A binder to this WH1 domain-containing protein from Spirurina faced a site built mostly from strands and loops, where charged and greasy groups lay side by side. Several acidic side chains shared the surface with methionines, aromatic rings and a few basic residues. The chemical problem was how to cover that surface without leaving its polar groups deprived of both water and a partner.

Target sequence: MLNASENEILYSLLGHDCISLAAGVVQLLRADPHNARVWTRAHVGVVSLVKDYPKRSYFLRLYEIFKNKFVWEQMLYKNFRVSSTATCPNLLTFEGDECMYGLNFSDREEAINFKAHLDKRFEQEQKTGRCN

Starting nanobody (VHH): QVQLVESGGGLVQAGGSLRLSCAASRRTFSELAMAWFRQAPGKEREFVAKINYNGSYTTYGDSVKGRFTISRDNAEYLVYLQMDSLKPEDTAVYYCAASEGPRYRGGPEYFDYWGQGTQVTVSS

A model of the two together, with the target as the first chain:
Amino acid sequence: MLNASENEILYSLLGHDCISLAAGVVQLLRADPHNARVWTRAHVGVVSLVKDYPKRSYFLRLYEIFKNKFVWEQMLYKNFRVSSTATCPNLLTFEGDECMYGLNFSDREEAINFKAHLDKRFEQEQKTGRCN
Amino acid sequence: QVQLVESGGGLVQAGGSLRLSCAASRRTFSELAMAWFRQAPGKEREFVAKINYNGSYTTYGDSVKGRFTISRDNAEYLVYLQMDSLKPEDTAVYYCAASEGPRYRGGPEYFDYWGQGTQVTVSS
């Protein structure tokens, strides 16, 4: 869990007109596009599920909060969802713009809460989806 | 539904340059991944370049790396292909394509919308 100081830094980095719906400390892992069996660590920091009102979209945004820097983002595209396994519940994986990515959470409760928000967003999208 | 219209094709001598444009009809353009493909007579459609929704990631086919540059202007709903150091083997119909899912895969089956194409002819 982020402490109060860490949360204040995160909220400053989010900026106006953006809301963090969930956050956690992660290693951002990326797969080699030509060899999906290889993970490399791209960043370590705080990931946030961000509702960005000016862009009318949701994002995963990664911040190196002790360097006061935004370092990576992934837009939640149509039908975006994450996967996890029973043996590695703190690792949430998804298809990103460059490659497969993994959010490897350090704290189990952060991972559970983060996934719950993502799953809720996905379910809400399915209810308002394009079946008409 | 997204409509895509390519322009900027034409005849150019080897070593020359062209800039292709693709105009999109929909304000959700900034949610789309965009790509260029090309097809020469008697050949299969070939991946040329891809750009993600905000332009932070681009990738290129091996035959065009270092010579072609993809870019986008989300305010104007445009994607561009700057083609430098053109060769006769670059002669093809060039197609603009779009995907609603920002996927890293580059095959044509991963793109939902296609333009009608613009002809590029490179003379020797």

Residues are numbered sequentially along each chain, not by an antibody scheme, and every substitution is in the binder. All structures and changes in binding described here were predicted by computation, and none was measured.

In the starting model, the binder's CDR1 lay by the target's Arg56 and Met75. CDR2 reached Phe59, Glu73, Met75, Asp97 and Glu98, while CDR3 met Tyr77, Lys78 and the stretch from Glu95 to Met100.

## Variant 1: position 31

E31R, in CDR1, increased predicted affinity over the starting design. The old glutamate and the new arginine both rested against the target's Met75, so the contacts did not explain the gain. A positive charge may simply have suited this largely acidic site better. Arg31 was carried forward.

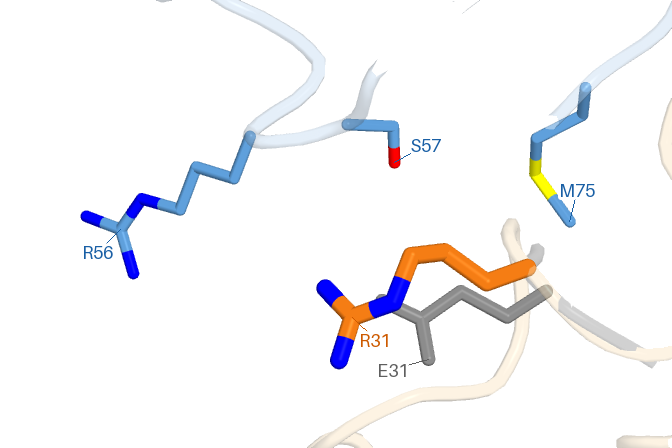
E31R near the target's Arg56, Ser57 and Met75, with the old side chain gray, the new one orange and target residues blue. Each close-up shows one of several predicted models, with close polar atoms joined by dashes; the text counts only contacts that most of the models share.

## Variant 2: positions 56, 104 and 106

With S56R in CDR2 and Y104F and G106T in CDR3, the variant scored above the best design so far. Binder positions 56 and 106 made no lasting target contact before or after. Phe104, like the tyrosine, lay against the target's Glu95, Glu98, Cys99 and Met100, with a backbone-to-backbone hydrogen bond to Gly96. Shedding a hydroxyl might have made the ring easier to bury, but no single substitution could be credited. All three were kept.

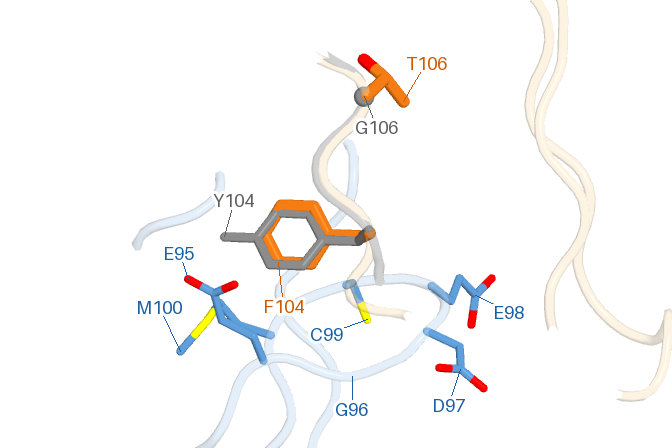
Y104F and G106T beside the target's Glu95 to Met100.

## Variant 3: positions 27, 31 and 100

Predicted affinity decreased with R27K, R31I and E100L. Lys27 escaped the like-charge encounter with the target's Arg56, and Ile31 touched Lys55 as well as Met75. However, Leu100 only grazed the target, giving up the glutamate's salt bridge and backbone hydrogen bond to Lys78. The binder's Asn54 also lost its bond to Glu73. These polar losses probably outweighed the gains.

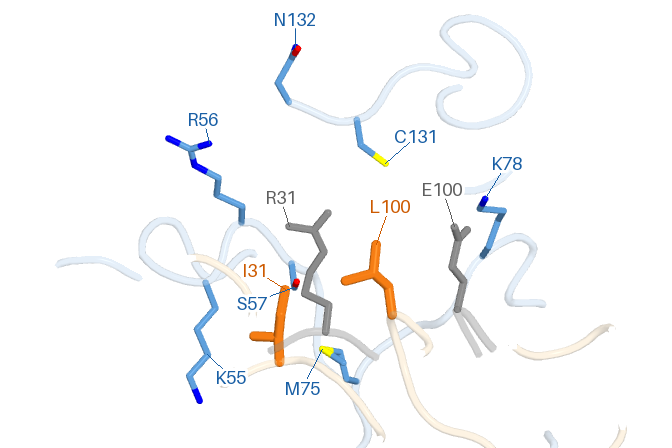
R31I and E100L with the target's Lys55, Arg56, Met75 and Lys78.

## Variant 4: positions 50, 54 and 101

The combination K50Y, N54Y and G101Y scored far below the best design so far. Position 50 stayed at the fringe of the target's Asp97, while Tyr54 lost the asparagine's hydrogen bond to Glu73. The binder's new Tyr101 leaned on the target's Lys78, but its neighbour Glu100 lost the backbone bond to that lysine. The bulky rings may have disturbed closely fitted polar contacts.

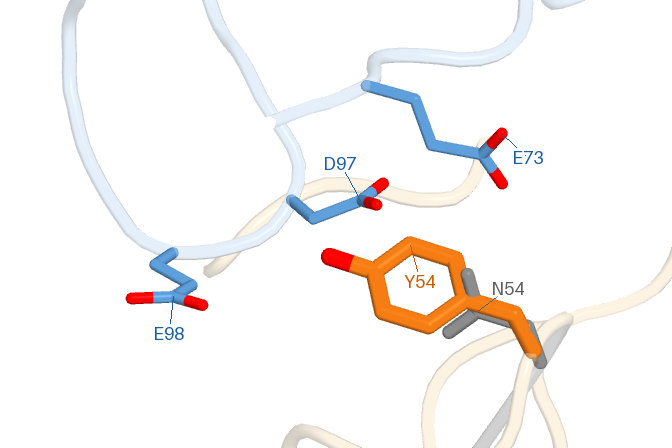
N54Y beside the target's Glu73, Asp97 and Glu98.

## Variant 5: position 101

G101N alone decreased predicted affinity. Where glycine had only brushed the target's Tyr77, asparagine settled against it and hydrogen-bonded to the backbone of Lys78. The contacts therefore did not account for the loss. Glycine can adopt backbone angles that other residues find costly, and the loop, with its sequence at this stage, may have needed that freedom.

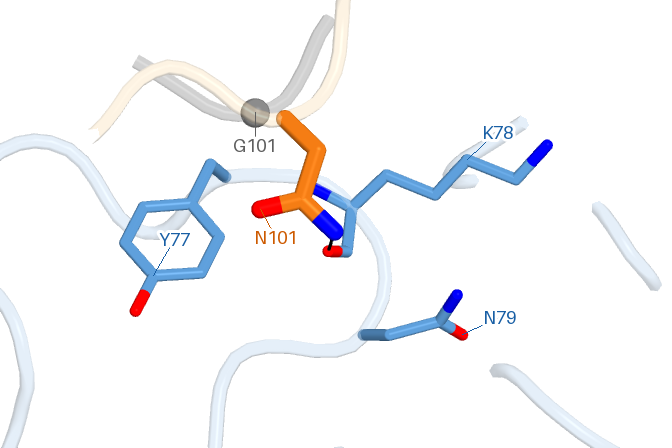
G101N next to the target's Tyr77, Lys78 and Asn79.

## Variant 6: positions 53, 57 and 104

Y53I, Y57V and F104L together brought a large decrease in predicted affinity. Ile53 kept the target's Met75 but lost Phe59 and the hydrogen bond to Glu73. Val57 kept only Glu98, and Leu104 retained the ring's neighbours but lost the backbone bond to Gly96. The binder's Asn52 and Asn54 also lost their hydrogen bonds, although Arg103 gained a salt bridge to Asp97. Smaller aliphatic side chains apparently could not replace this set of rings.

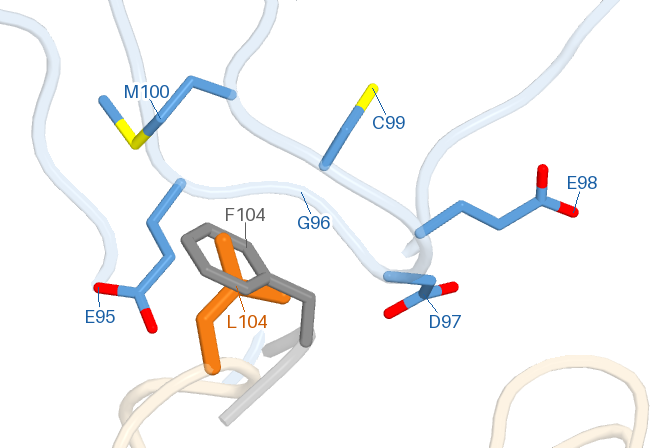
F104L against the target's Glu95 to Met100.

## Variant 7: positions 27, 101 and 104

A variant carrying R27Y, G101N and F104Y scored below the best design so far. Tyr27 removed the like charge near the target's Arg56 but found no partner. Asn101 behaved as in variant 5, and Tyr104 reproduced the phenylalanine's contacts. Since G101N had already been unfavourable alone, the result said little about the other two.

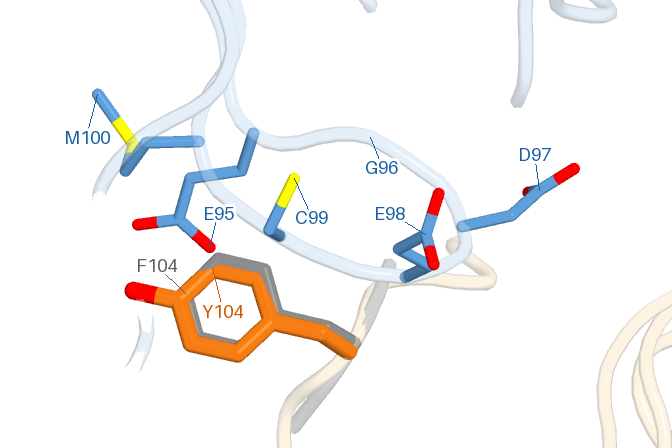
F104Y with the target's Glu95, Gly96, Glu98, Cys99 and Met100.

## Variant 8: positions 56, 104 and 106

Predicted affinity decreased when R56S, F104Y and T106L were combined. Binder positions 56 and 106 remained clear of the target, and the contacts at 104 were unchanged, leaving no visible cause. This largely reversed variant 2 and agreed with it, again without separating the three positions.

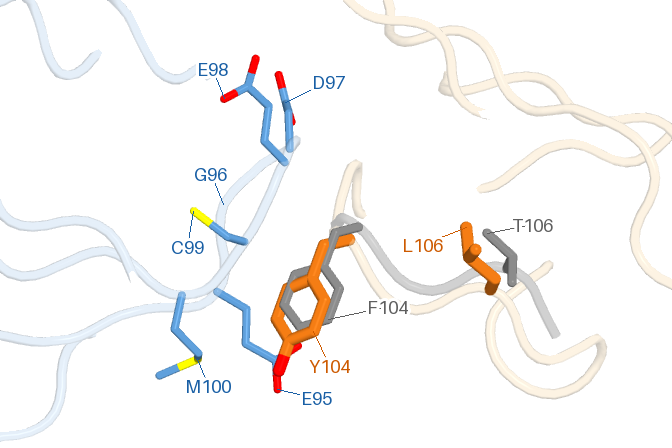
F104Y and T106L near the target's Glu95 to Met100.

## Variant 9: position 105

R105Y, in CDR3, left predicted affinity about the same. Arginine had lain against the target's Glu95 and formed a salt bridge with it. Tyrosine lay there too and offered a hydrogen bond instead, suggesting that a positive charge was not essential at this position. Arg105 stayed for now.

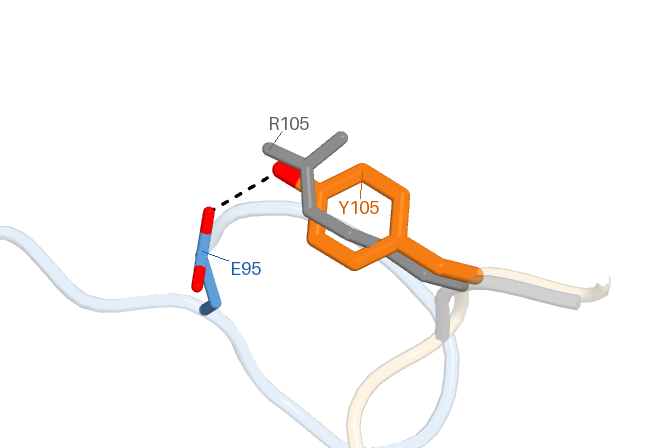
R105Y beside the target's Glu95.

## Variant 10: positions 103, 104 and 105

The CDR3 substitutions R103N, F104K and R105H scored far below the best design so far. Both arginine salt bridges to the target's Glu95 vanished, as Asn103 shifted to Asp97 and His105 made only glancing contact. Lys104 formed its own bridge to Glu95, but lost Met100 and moved its backbone bond from Gly96 to Asp97. The new charge pair seemed poor compensation for the arginines and the ring.

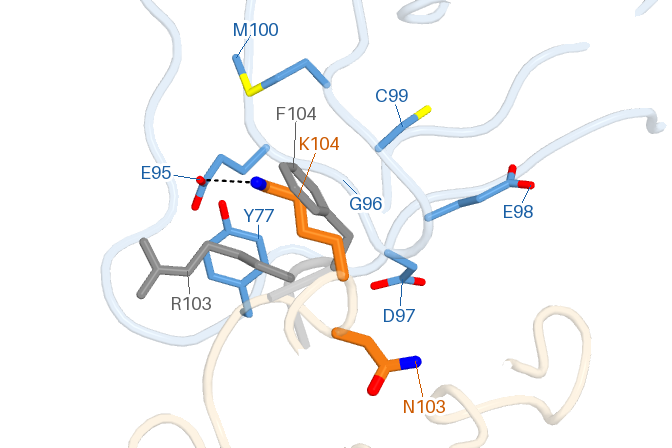
F104K and R103N with the target's Tyr77 and Glu95 to Met100.

## Variant 11: positions 101, 102 and 105

G101N, P102A and R105Y together increased predicted affinity. Asn101 nestled against the target's Tyr77 and Lys78, Ala102 gave up the proline's contacts with Met75 and Tyr77, and Tyr105 hydrogen-bonded to Glu95. In CDR2, the binder's Tyr53 gained a bond to the backbone of Met75, while Tyr57 left Asp97.

Alone, G101N had been unfavourable and R105Y neutral. Removing the rigid proline may have let the loop accommodate asparagine, although P102A was never tested alone and could have helped independently. All three were carried forward.

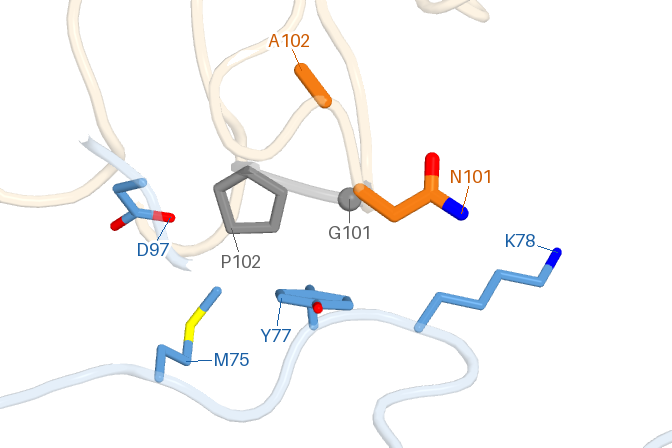
P102A and G101N near the target's Met75, Tyr77, Lys78 and Asp97.

## Variant 12: positions 100, 103 and 104

Predicted affinity decreased sharply with E100A, R103D and F104Y. The complex could not be modelled reliably, so the new contacts were unknown. The binder's Glu100 had rested against the target's Lys78, and Arg103 had formed a salt bridge with Glu95. Placing an aspartate by that glutamate would be expected to cause repulsion, a plausible contributor.

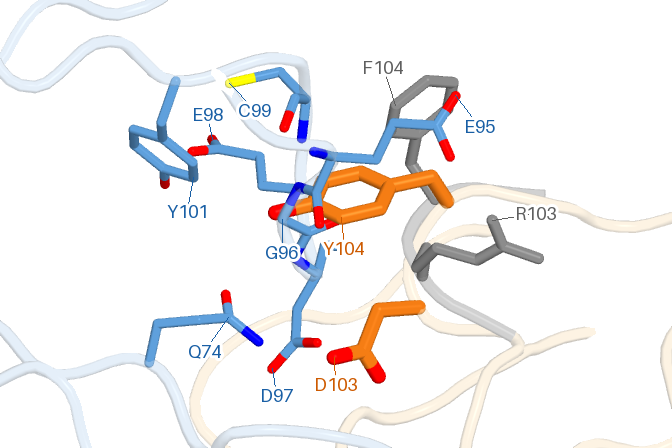
F104Y and R103D, laid onto the earlier design's pose, near the target's Gln74 and Glu95 to Cys99.

## Variant 13: position 105

Y105W scored below the best design so far. Tryptophan, like tyrosine, both touched the target's Glu95 and hydrogen-bonded to it, so the contacts offered no explanation. The larger ring may have presented its donor at a less comfortable angle.

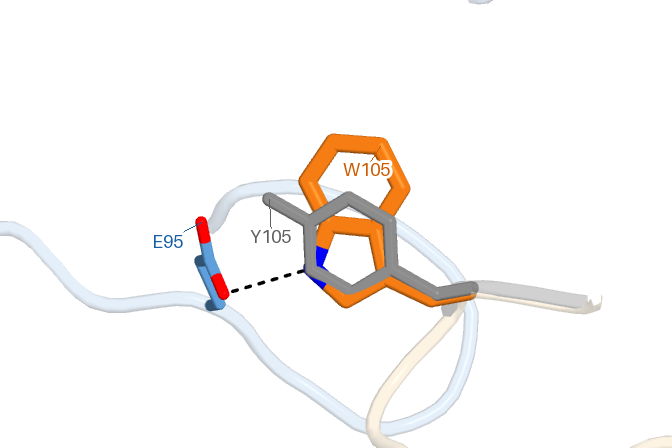
Y105W next to the target's Glu95.

## Variant 14: position 104

Enlarging the neighbouring ring with F104W decreased predicted affinity. Tryptophan kept the same target neighbours, but its backbone hydrogen bond moved from Gly96 to Asp97. The extra bulk probably shifted the loop, and new contacts from the binder's Tyr57 and Arg103 did not make up for it.

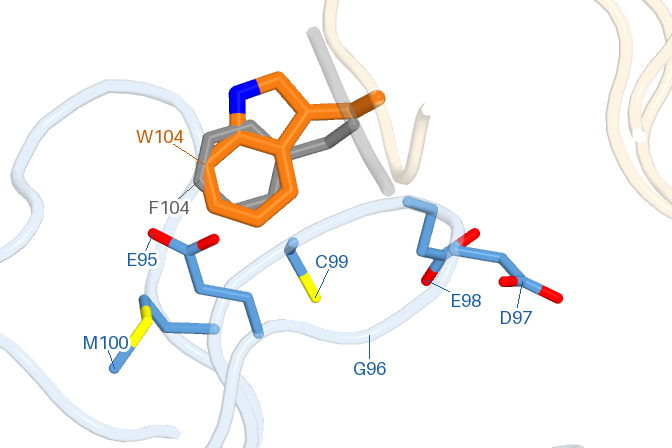
F104W against the target's Glu95 to Met100.

## Variant 15: position 53

With Y53H, the variant scored below the best design so far. Tyrosine had touched the target's Phe59, Glu73, Met75 and Asp97, hydrogen-bonding to Glu73 and the Met75 backbone. Histidine kept only the contact with Met75. Despite small gains at the binder's Arg31 and Tyr57, the shorter ring seemed unable to span this mixed greasy and polar patch.

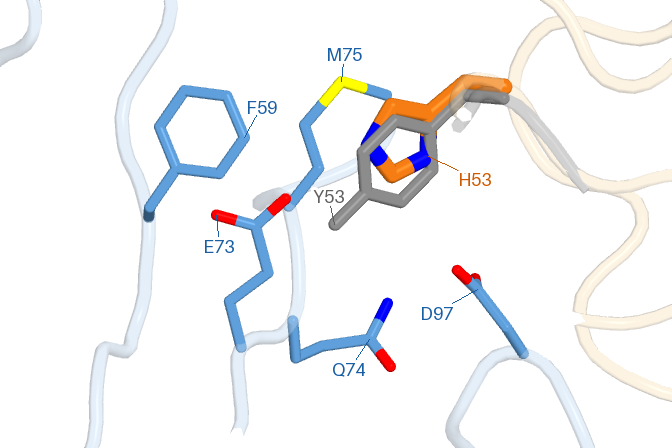
Y53H among the target's Phe59, Glu73, Met75 and Asp97.

## Variant 16: position 105

Y105K decreased predicted affinity. Lysine formed a salt bridge with the target's Glu95 but did not lie against it as tyrosine had. Arginine, which had matched tyrosine earlier, did both. Close surface contact thus appeared to matter more here than charge alone.

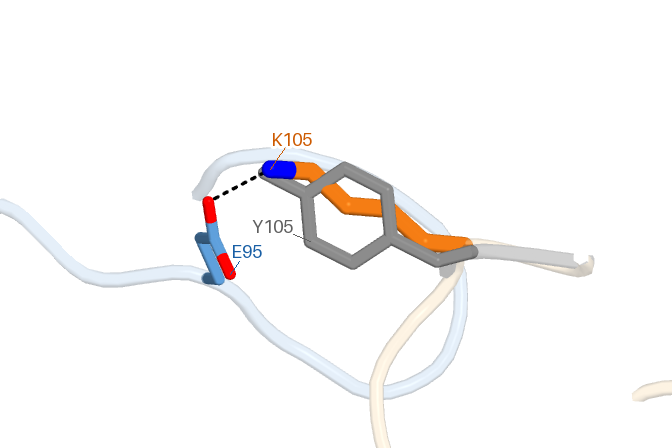
Y105K beside the target's Glu95.

## Variant 17: positions 57, 104 and 105

Y57F, F104Y and Y105F scored below the best design so far. Phe57 added contact with the target's Asp97 but lost the hydrogen bond to the target's Tyr101. Phe105 lost the bond to Glu95, while the hydroxyl added at 104 gained no partner. Removing bonded hydroxyls and adding an idle one was a likely cause, though their shares could not be separated.

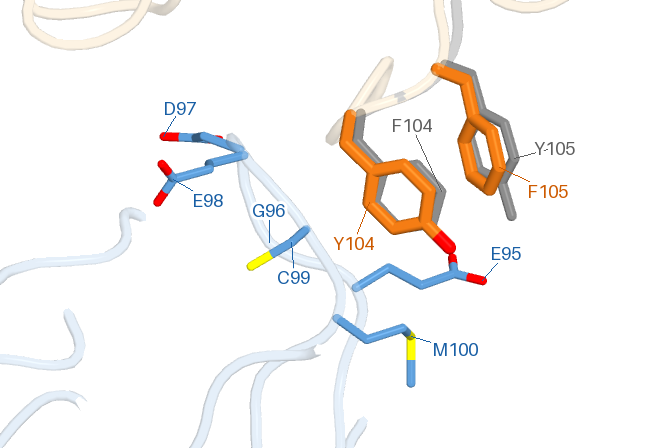
F104Y and Y105F with the target's Glu95 to Met100.

## Variant 18: positions 27, 53 and 101

A large decrease in predicted affinity followed R27Y, Y53S and N101R. No trustworthy model of the complex emerged. Serine would be too small to fill the binder's Tyr53 site, and arginine at 101 would bring positive charge toward the target's Lys78, but both explanations remained conjecture.

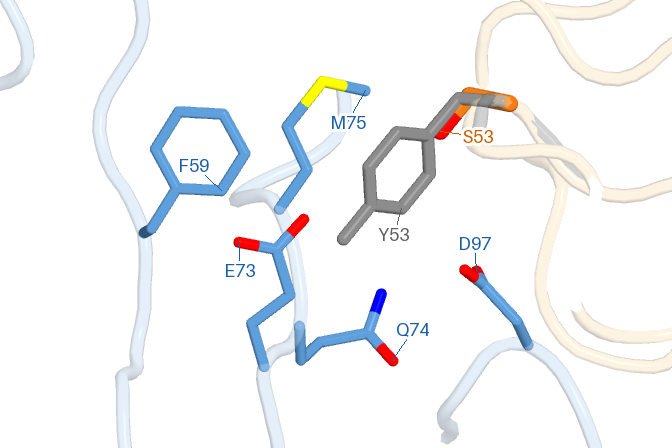
Y53S, laid onto the earlier design's pose, near the target's Phe59, Glu73, Met75 and Asp97.

## The final design and the target's preferences

Variant 11 was the best overall, carrying E31R, S56R, G101N, P102A, Y104F, R105Y and G106T. Its predicted affinity was far above that of the start, and its interface was modelled with confidence.

Final design: QVQLVESGGGLVQAGGSLRLSCAASRRTFSRLAMAWFRQAPGKEREFVAKINYNGRYTTYGDSVKGRFTISRDNAEYLVYLQMDSLKPEDTAVYYCAASENARFYTGPEYFDYWGQGTQVTVSS

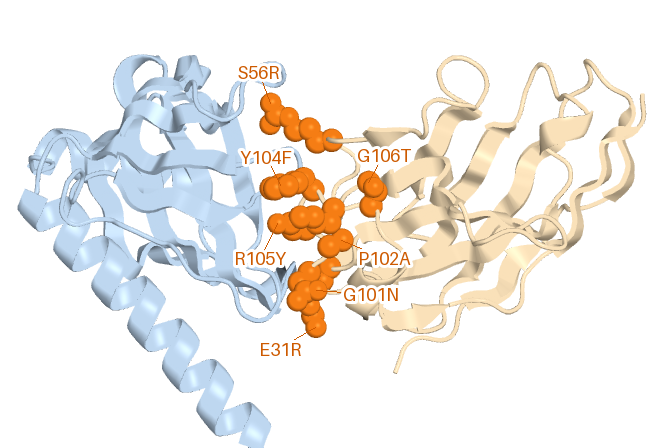
The whole final complex, with the target pale blue, the binder pale orange and side chains that differ from the start as orange spheres.

In CDR2, the predictions favoured tyrosine at 53, long enough to cover the target's Phe59 and Met75 while bonding to Glu73. Every top design also kept Asn52 and Asn54 as small polar partners for Asp97 and Glu73, and Tyr57 against Glu98. The binder's Arg56 reached the backbone of the target's Val71 in the final model, though its contribution was never isolated. In CDR1, arginine was preferred to glutamate at 31.

In CDR3, the predictions favoured phenylalanine at 104 with its backbone bonded to the target's Gly96, and tyrosine or arginine at 105 to both touch and bond to Glu95. They also supported keeping Arg103 by Glu95 and Glu100 by Lys78, although these were only changed in combinations. Asn101 was favoured only when accompanied by Ala102 and Tyr105.

The changes to avoid, on these predictions, were smaller side chains at 53, tryptophan at 104 or 105, lysine at 105 and, less certainly, negative charge near the target's Glu95. This site appeared to reward side chains that combined a close fit with a well-placed polar group, rather than bulk or charge alone.